Engineer: The target is a YmgB/AriR family biofilm development regulator from Erwiniaceae, possibly just one domain, and the binder is a nanobody.

Target sequence: MPQTRVGPALQNYLDSPDEQYATEAAIIGSIVRKLVATTGHVNNRAIILALVNELESKNNPIHQDVLRNCLQIVVGHTPDENN

Starting design: EVQLVESGGGLVQTGGSLRLSCTASGSTYNPALWGWYRQVPGTQYELVAGILSKGILLYEDSVKGRFTISRDNAKNTLYLQMNSLKPEDTGMYYCAGYSYDSDPGSWGQGTQVTVSS

Backbone model:
Amino acid sequence: MPQTRVGPALQNYLDSPDEQYATEAAIIGSIVRKLVATTGHVNNRAIILALVNELESKNNPIHQDVLRNCLQIVVGHTPDENN
Amino acid sequence: EVQLVESGGGLVQTGGSLRLSCTASGSTYNPALWGWYRQVPGTQYELVAGILSKGILLYEDSVKGRFTISRDNAKNTLYLQMNSLKPEDTGMYYCAGYSYDSDPGSWGQGTQVTVSS
Repeated sequence: MPQTRVGPALQNYLDSPDEQYATEAAIIGSIVRKLVATTGHVNNRAIILALVNELESKNNPIHQDVLRNCLQIVVGHTPDENN
Repeated sequence: EVQLVESGGGLVQTGGSLRLSCTASGSTYNPALWGWYRQVPGTQYELVAGILSKGILLYEDSVKGRFTISRDNAKNTLYLQMNSLKPEDTGMYYCAGYSYDSDPGSWGQGTQVTVSS
């Protein structure tokens, strides 16, 4: 079974997200599952870089706003964790 | 390894302005995310503002409209213009970047911003 290294601050947020960011929390969770499935490894740095990659791709503008919120959430819970 | 050096902090009255600078040493620095963080009470840092390598700008909700992030590639420098400062903006501000090819982010020692009422 792959090990997750999602930091405690981010994990705590994802376990009980603000209602207004429920969609963002679901997207972050989906990225975590994809990273575990494809590489067997996840940390907050990998999630940040995956979100940056999605933001800089040619995606729907509505998705960009949501991805920006995702990135704010993840980075805001990251400097106190191992990257 | 890139070294980041922050400057521009200080003491300012409510409503005042400061401009923070963060200069990367060595070669041209273009991380996937280059941003300013401040420490909030407790254990966490807040991403105040960030710039993505292709130019997308990010701002924390509480600073939107007051702070402007920018970079000067010729000087290898990231800036944060902080206007309409509030006492709640008081804190140690750190410059940091996340690149695909370096494990830890590069962080400076920080620069203190103090906003008096």

How does the nanobody sit?

Analyst: Against a largely helical surface. All structures and binding effects here come from computation rather than measurement, and numbering is sequential along each chain, with no antibody scheme.

In the binder's CDR2, S53 and K54 hydrogen-bond to target E56, while L52 and I56 pack around target V52, L55 and E56. Binder L58 rests on target R68 and L71, and the Y59 backbone bonds to target Q72. Framework Y37 and L47 cover target V75. In CDR3, Y98 lies against target I48, the S99 backbone bonds to target R45, and Y100 meets target L49.

Engineer: Call the best design so far the template, and compare each mutant with it. In which direction does the binder swap Y59H push binding?

Analyst: Sharply downward, in the prediction. Y59 bonds to target Q72 through its backbone, which histidine shares, yet the mutant has no reliable pose. The tyrosine side chain may support the local fold that presents that backbone.

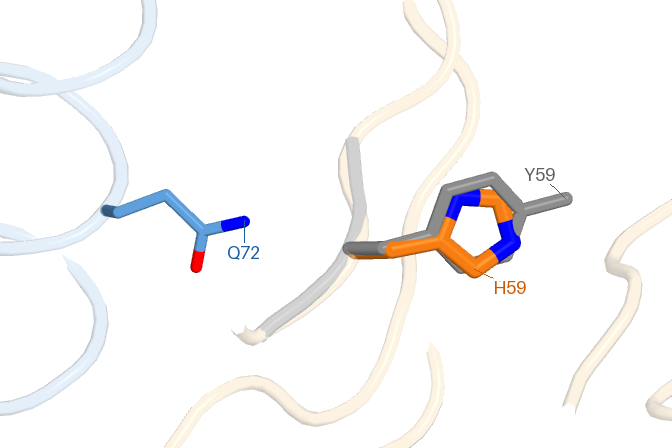
Y59H laid onto the template's pose near target Q72, with the old side chain gray, the new one orange and target residues blue. Throughout, dashed lines are the polar contacts of just the one model drawn; a bond that most other predictions lack is treated as absent in the text.

Engineer: Suppose S102A were present. Would this become a poorer binder?

Analyst: No, it is predicted to be about as good as before. This CDR3 serine only grazes target R45, and alanine makes no lasting contact, so the hydroxyl seems to contribute little.

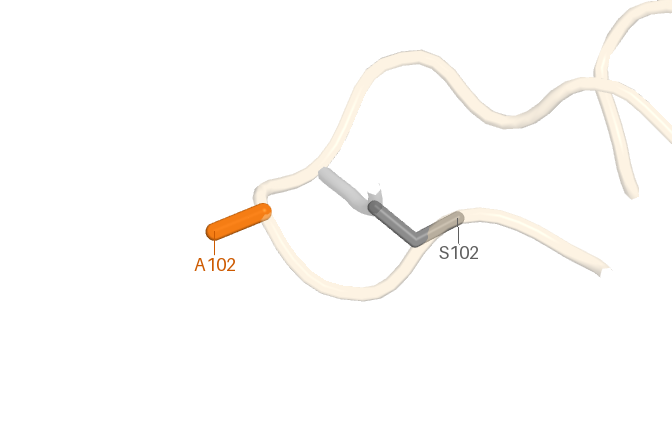
S102A with the template laid onto the new pose, and no target residue near enough to draw.

Engineer: Give a verdict on Y59N: tighter, looser or the same?

Analyst: Much looser, as modelled. The pose becomes uncertain again, so the backbone bond to target Q72 cannot be confirmed. Asparagine is polar, but may be too small to replace the ring's support.

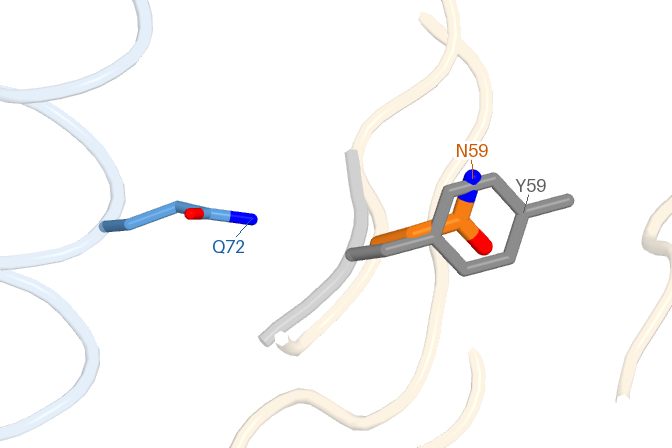
Y59N beside target Q72.

Engineer: Which way does L52Y move binding?

Analyst: Steeply downward, by the prediction. The binder's leucine nestles against target V52, L55 and E56, whereas the tyrosine mutant finds no dependable placement. A large, rigid ring probably crowds the helix.

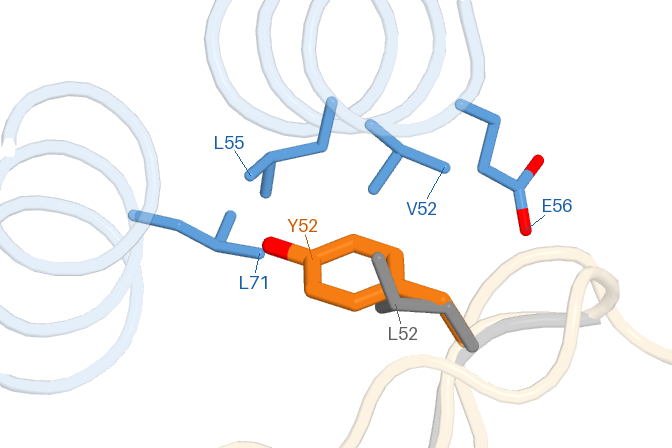
L52Y laid onto the template's pose, with target V52, L55, E56 and L71.

Engineer: Would P104L make it a poorer binder?

Analyst: No, computed binding is about level. This CDR3 proline just brushes target R45, and leucine finds no stable partner, so its hydrophobic surface appears to go unused. Binder L58 also slips off target L71, at no evident cost.

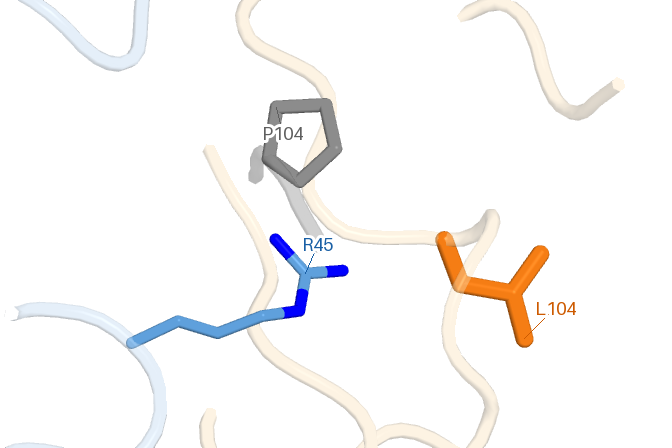
P104L near target R45, with the template laid onto the new pose.

Engineer: What is the verdict on P104R/G105P?

Analyst: Tighter, in the prediction, and this mutant becomes the template. R104 skims target R45 and now N82, while position 105 has no persistent contact before or after. Such light touches hardly explain the gain. Arginine may suit the target's acidic tail, and proline may stiffen CDR3, but this mutant cannot separate them.

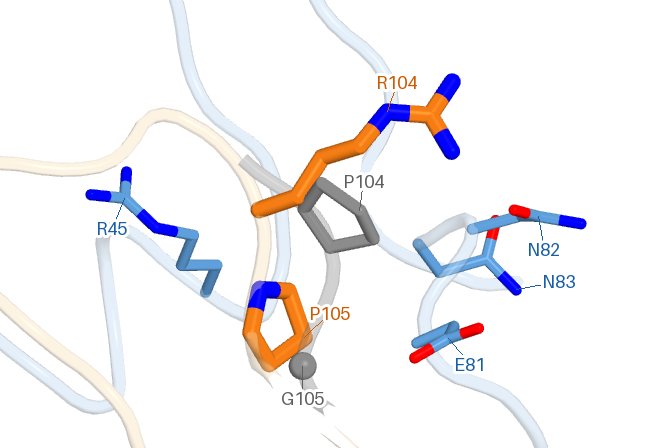
P104R/G105P with target R45, E81, N82 and N83.

Engineer: In which direction does K54R/D103W push binding?

Analyst: Far downward, as computed. In the template, K54 packs against target E56 and bonds to it through the backbone, while D103 lies at the fringe of target R45. The mutant has no trustworthy pose. Arginine keeps the positive charge in a different shape, and tryptophan replaces a negative charge with bulk; either could be responsible.

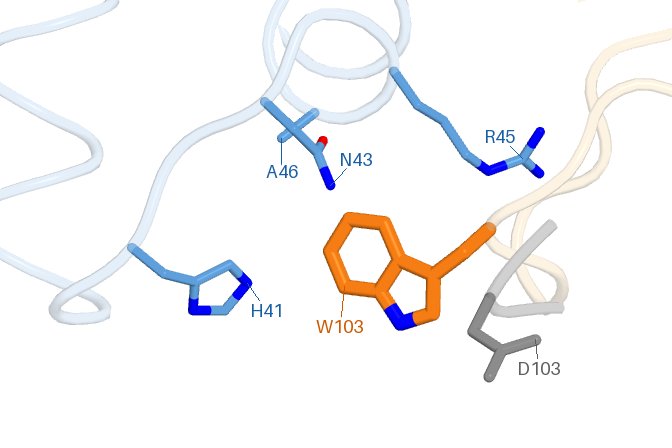
D103W with target H41, N43, R45 and A46.

Engineer: Suppose Y100M/P105H were present. Would binding suffer?

Analyst: Yes, the prediction is a much poorer binder. Methionine still packs on target L49, as tyrosine does. H105 gains contact with target R45, and binder W107 with target D80, but the template's backbone bond from S102 to target R45 disappears. Losing the aromatic ring or the proline's restraint could unsettle CDR3, despite the added contacts.

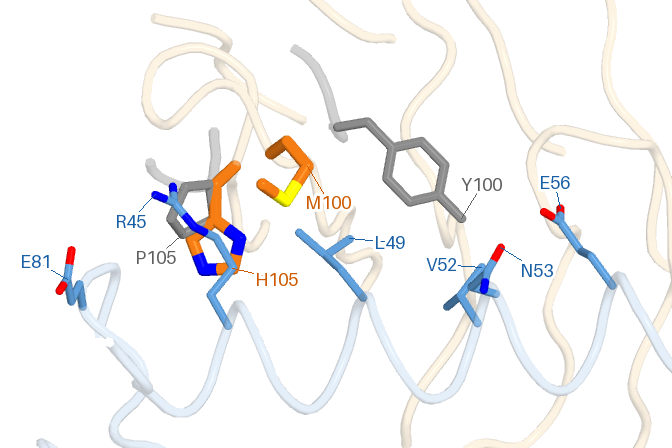
Y100M/P105H with target R45, L49, V52, N53, E56 and E81.

Engineer: Is L52H tighter, looser or the same?

Analyst: Far looser, as modelled. Leucine's fit against target V52, L55 and E56 gives way to an uncertain pose. Histidine could in principle bond to the glutamate, but like tyrosine it brings a flat ring that may not fit.

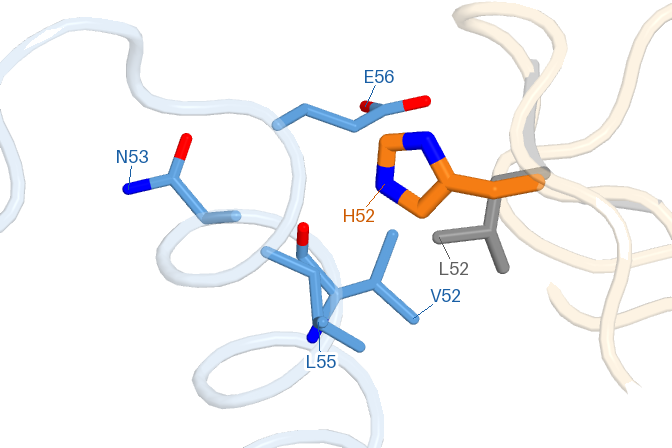
L52H laid onto the template's pose, with target V52, N53, L55 and E56.

Engineer: Where does S99G send binding?

Analyst: Downward, according to the prediction. Glycine keeps the backbone bond to target R45, but neighbouring Y100 loses its packing on target L49. Binder Y45 and W107 pick up target D80 and N82 without making up the difference. Glycine's flexibility may let the loop drift.

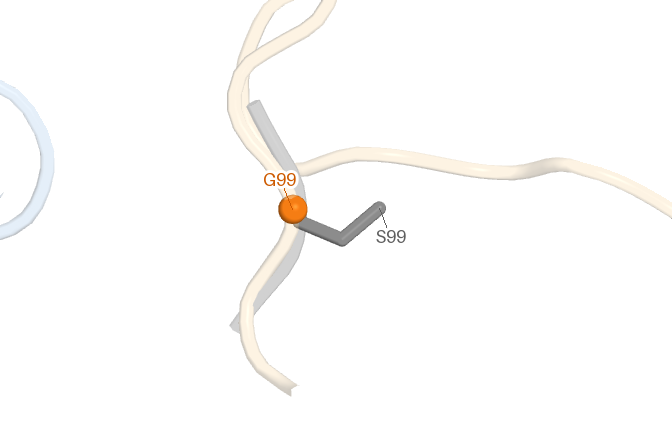
S99G, with no target residue close enough to draw.

Engineer: With L52T present, would this be a poorer binder?

Analyst: No, a better one in the prediction, so the swap joins the template. Threonine gives up leucine's contact with target L55, still packs on target V52 and E56, and adds a hydrogen bond to E56. A compact side chain with both a methyl and a hydroxyl seems suited to this half-greasy, half-charged spot. Elsewhere, binder L33 gains packing on target V52, binder I56 on target L55, and binder Y45 on target D80.

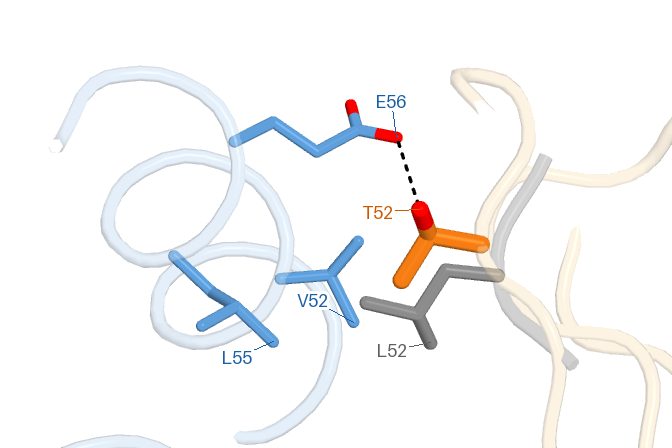
L52T with target V52, L55 and E56.

Engineer: Your verdict on L58V/Y98Q?

Analyst: Much looser, as computed. Valine keeps leucine's contacts with target R68 and L71. At 98, tyrosine packs on target R45 and I48, whereas glutamine meets R45 and L49. Binder L33 also loses target V52, and Y100 loses target L49. Removing a ring from that hydrophobic patch is a plausible cause, but the shorter valine could matter too.

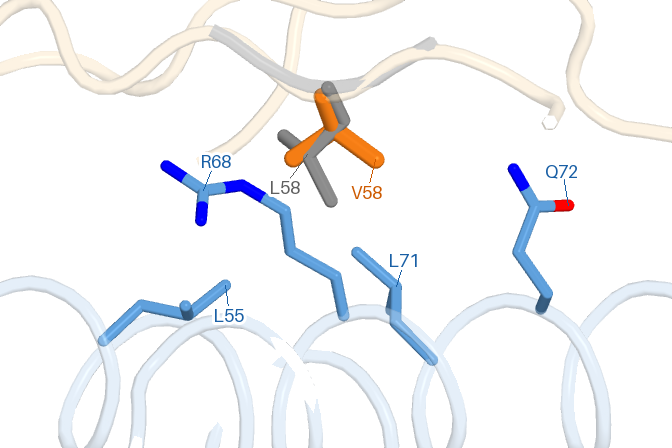
L58V with target L55, R68, L71 and Q72.

Engineer: On the current template, in which direction does S102A push binding?

Analyst: Nowhere; predicted binding stays put. S102 now bonds to target R45 through its backbone, and alanine does likewise, so the hydroxyl again looks dispensable. The template keeps serine.

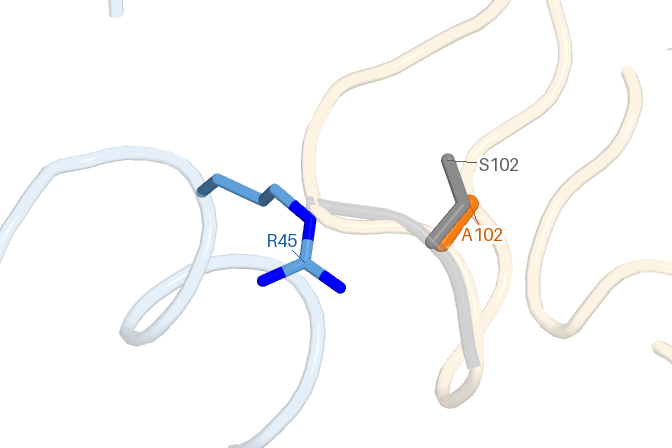
S102A beside target R45.

Engineer: Suppose Y100G/P105L were present. Would the binder be poorer?

Analyst: Yes, far poorer by the prediction. Tyrosine's packing on target L49 dwindles to a faint touch with glycine, while leucine at 105 grazes target R45 and N82 just as proline does. The lost packing is the visible change, but both swaps may also loosen the loop, so neither can be singled out.

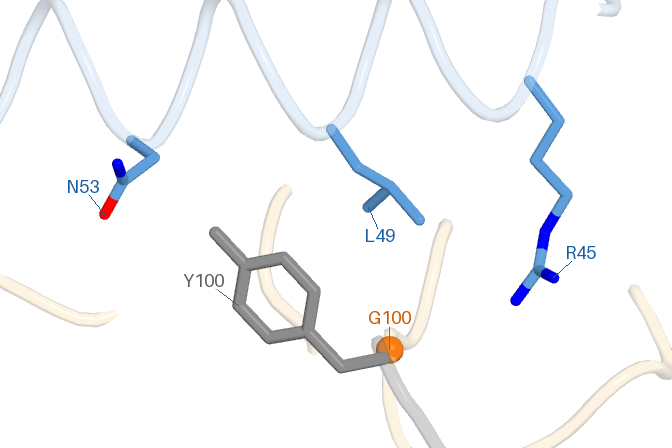
Y100G with target R45, L49 and N53.

Engineer: Tighter, looser or the same for Y59R?

Analyst: Considerably looser, as modelled. Y59 only brushes target Q72 in this template, arginine holds no contact, and distant binder Y98 loses its packing on target R45. With histidine and asparagine also faring badly, the tyrosine probably matters for the binder's own shape.

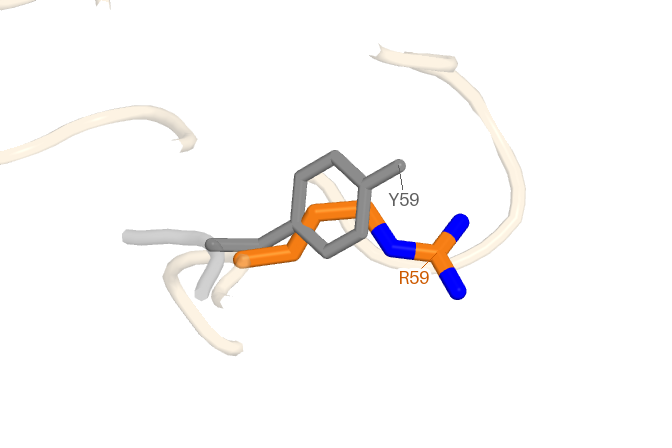
Y59R, with no target residue within drawing range.

Engineer: Which way does S53H take binding?

Analyst: Downward, in the prediction. The binder's serine bonds to target E56 with both backbone and side chain, and histidine retains only the backbone bond. A short hydroxyl seems better placed to meet that carboxylate.

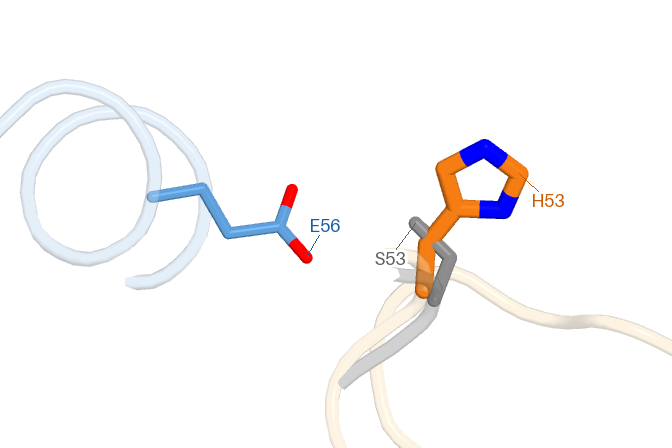
S53H beside target E56.

Engineer: Would R104Q leave a poorer binder?

Analyst: Yes, it is predicted to be poorer. Both side chains merely skim target R45, so direct contacts don't explain it. Losing a longer-range attraction to the target's acidic tail might, which would also fit uncharged leucine bringing no gain at this position.

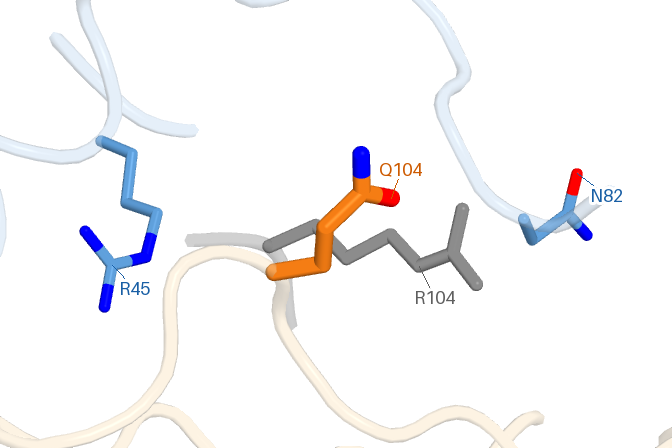
R104Q with target R45 and N82.

Engineer: What is the verdict on I56V?

Analyst: Looser, as computed. The binder's isoleucine spans target L55 and E56, while valine, one carbon smaller, reaches only L55. That extra carbon apparently helps fill the space against the helix.

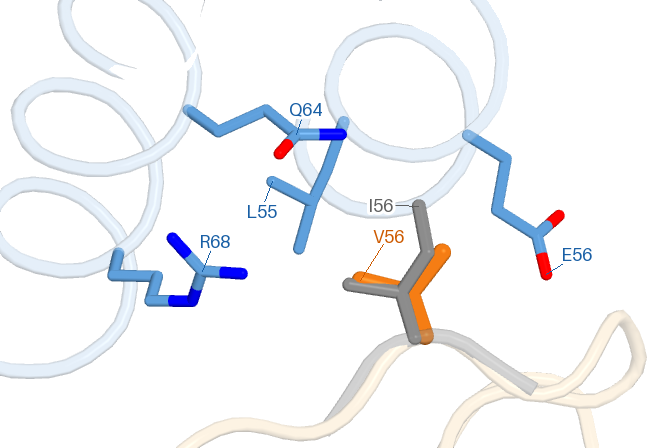
I56V with target L55, E56, Q64 and R68.

Engineer: In which direction does L58H push binding?

Analyst: Upward, in the prediction, and the swap enters the template. Histidine keeps leucine's packing on target R68, gives up L71 and forms a hydrogen bond to target Q72. Binder L33 and L47 take over L71, and binder E60 settles against Q72. A ring with polar nitrogens seems to suit a position between arginine and glutamine, especially when other leucines cover the hydrophobic part.

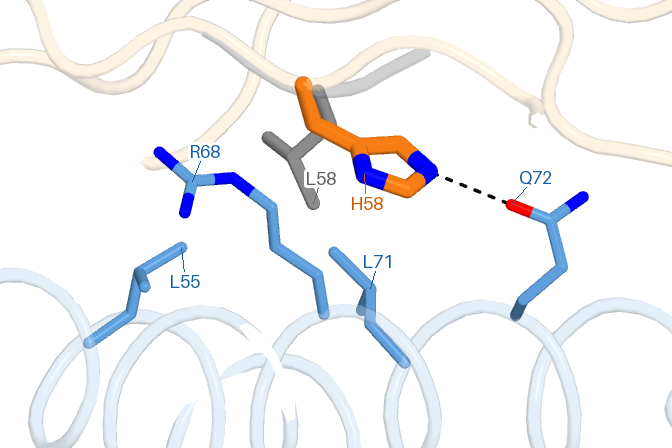
L58H with target L55, R68, L71 and Q72.

Engineer: Which design comes out best overall?

Analyst: The one carrying L52T/L58H/P104R/G105P. It is predicted to bind far better than the start, with a confidently modelled interface.

Final design: EVQLVESGGGLVQTGGSLRLSCTASGSTYNPALWGWYRQVPGTQYELVAGITSKGILHYEDSVKGRFTISRDNAKNTLYLQMNSLKPEDTGMYYCAGYSYDSDRPSWGQGTQVTVSS

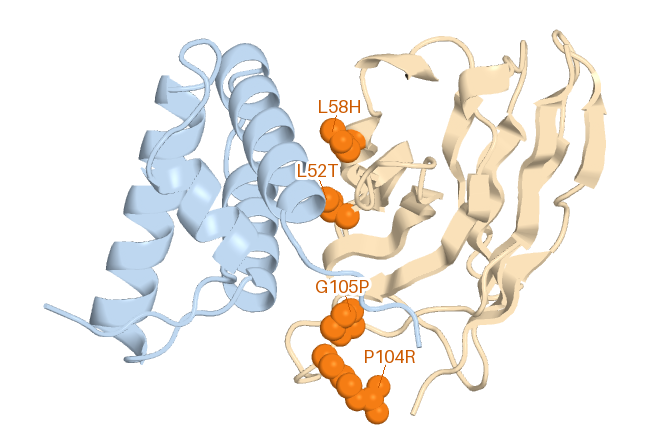
The whole final complex, with the target pale blue, the binder pale orange and side chains that differ from the start as orange spheres.

Engineer: So what does this target want from a binder?

Analyst: The predictions favor hydrophobic cover along its helices, with well-placed polar groups alongside. Target E56 is a focal point: binder T52 and S53 offer it small hydroxyls, K54 adds a backbone bond, and I56 packs across it and target L55. Near target R68 and Q72, histidine is preferred to leucine at binder 58, with the L57 and L47 backbones adding bonds. Binder L33, Y37 and L47 cover target V52, L71 and V75, while framework Y45 and W107 reach target D80 and N82.

In CDR3, the backbones of binder S99 and S102 hold target R45, and Y98 and Y100 cover target I48 and L49. Those tyrosines and P105 look worth keeping, though the evidence comes only from paired swaps. Arginine is favored at binder 104, and 102 accepts serine or alanine.

In the binder, the predictions argue against rings at 52, histidine at 53, shortening I56, glycine at 99 and the K54R/D103W pair. They also favor keeping Y59, even though it hardly touches the target.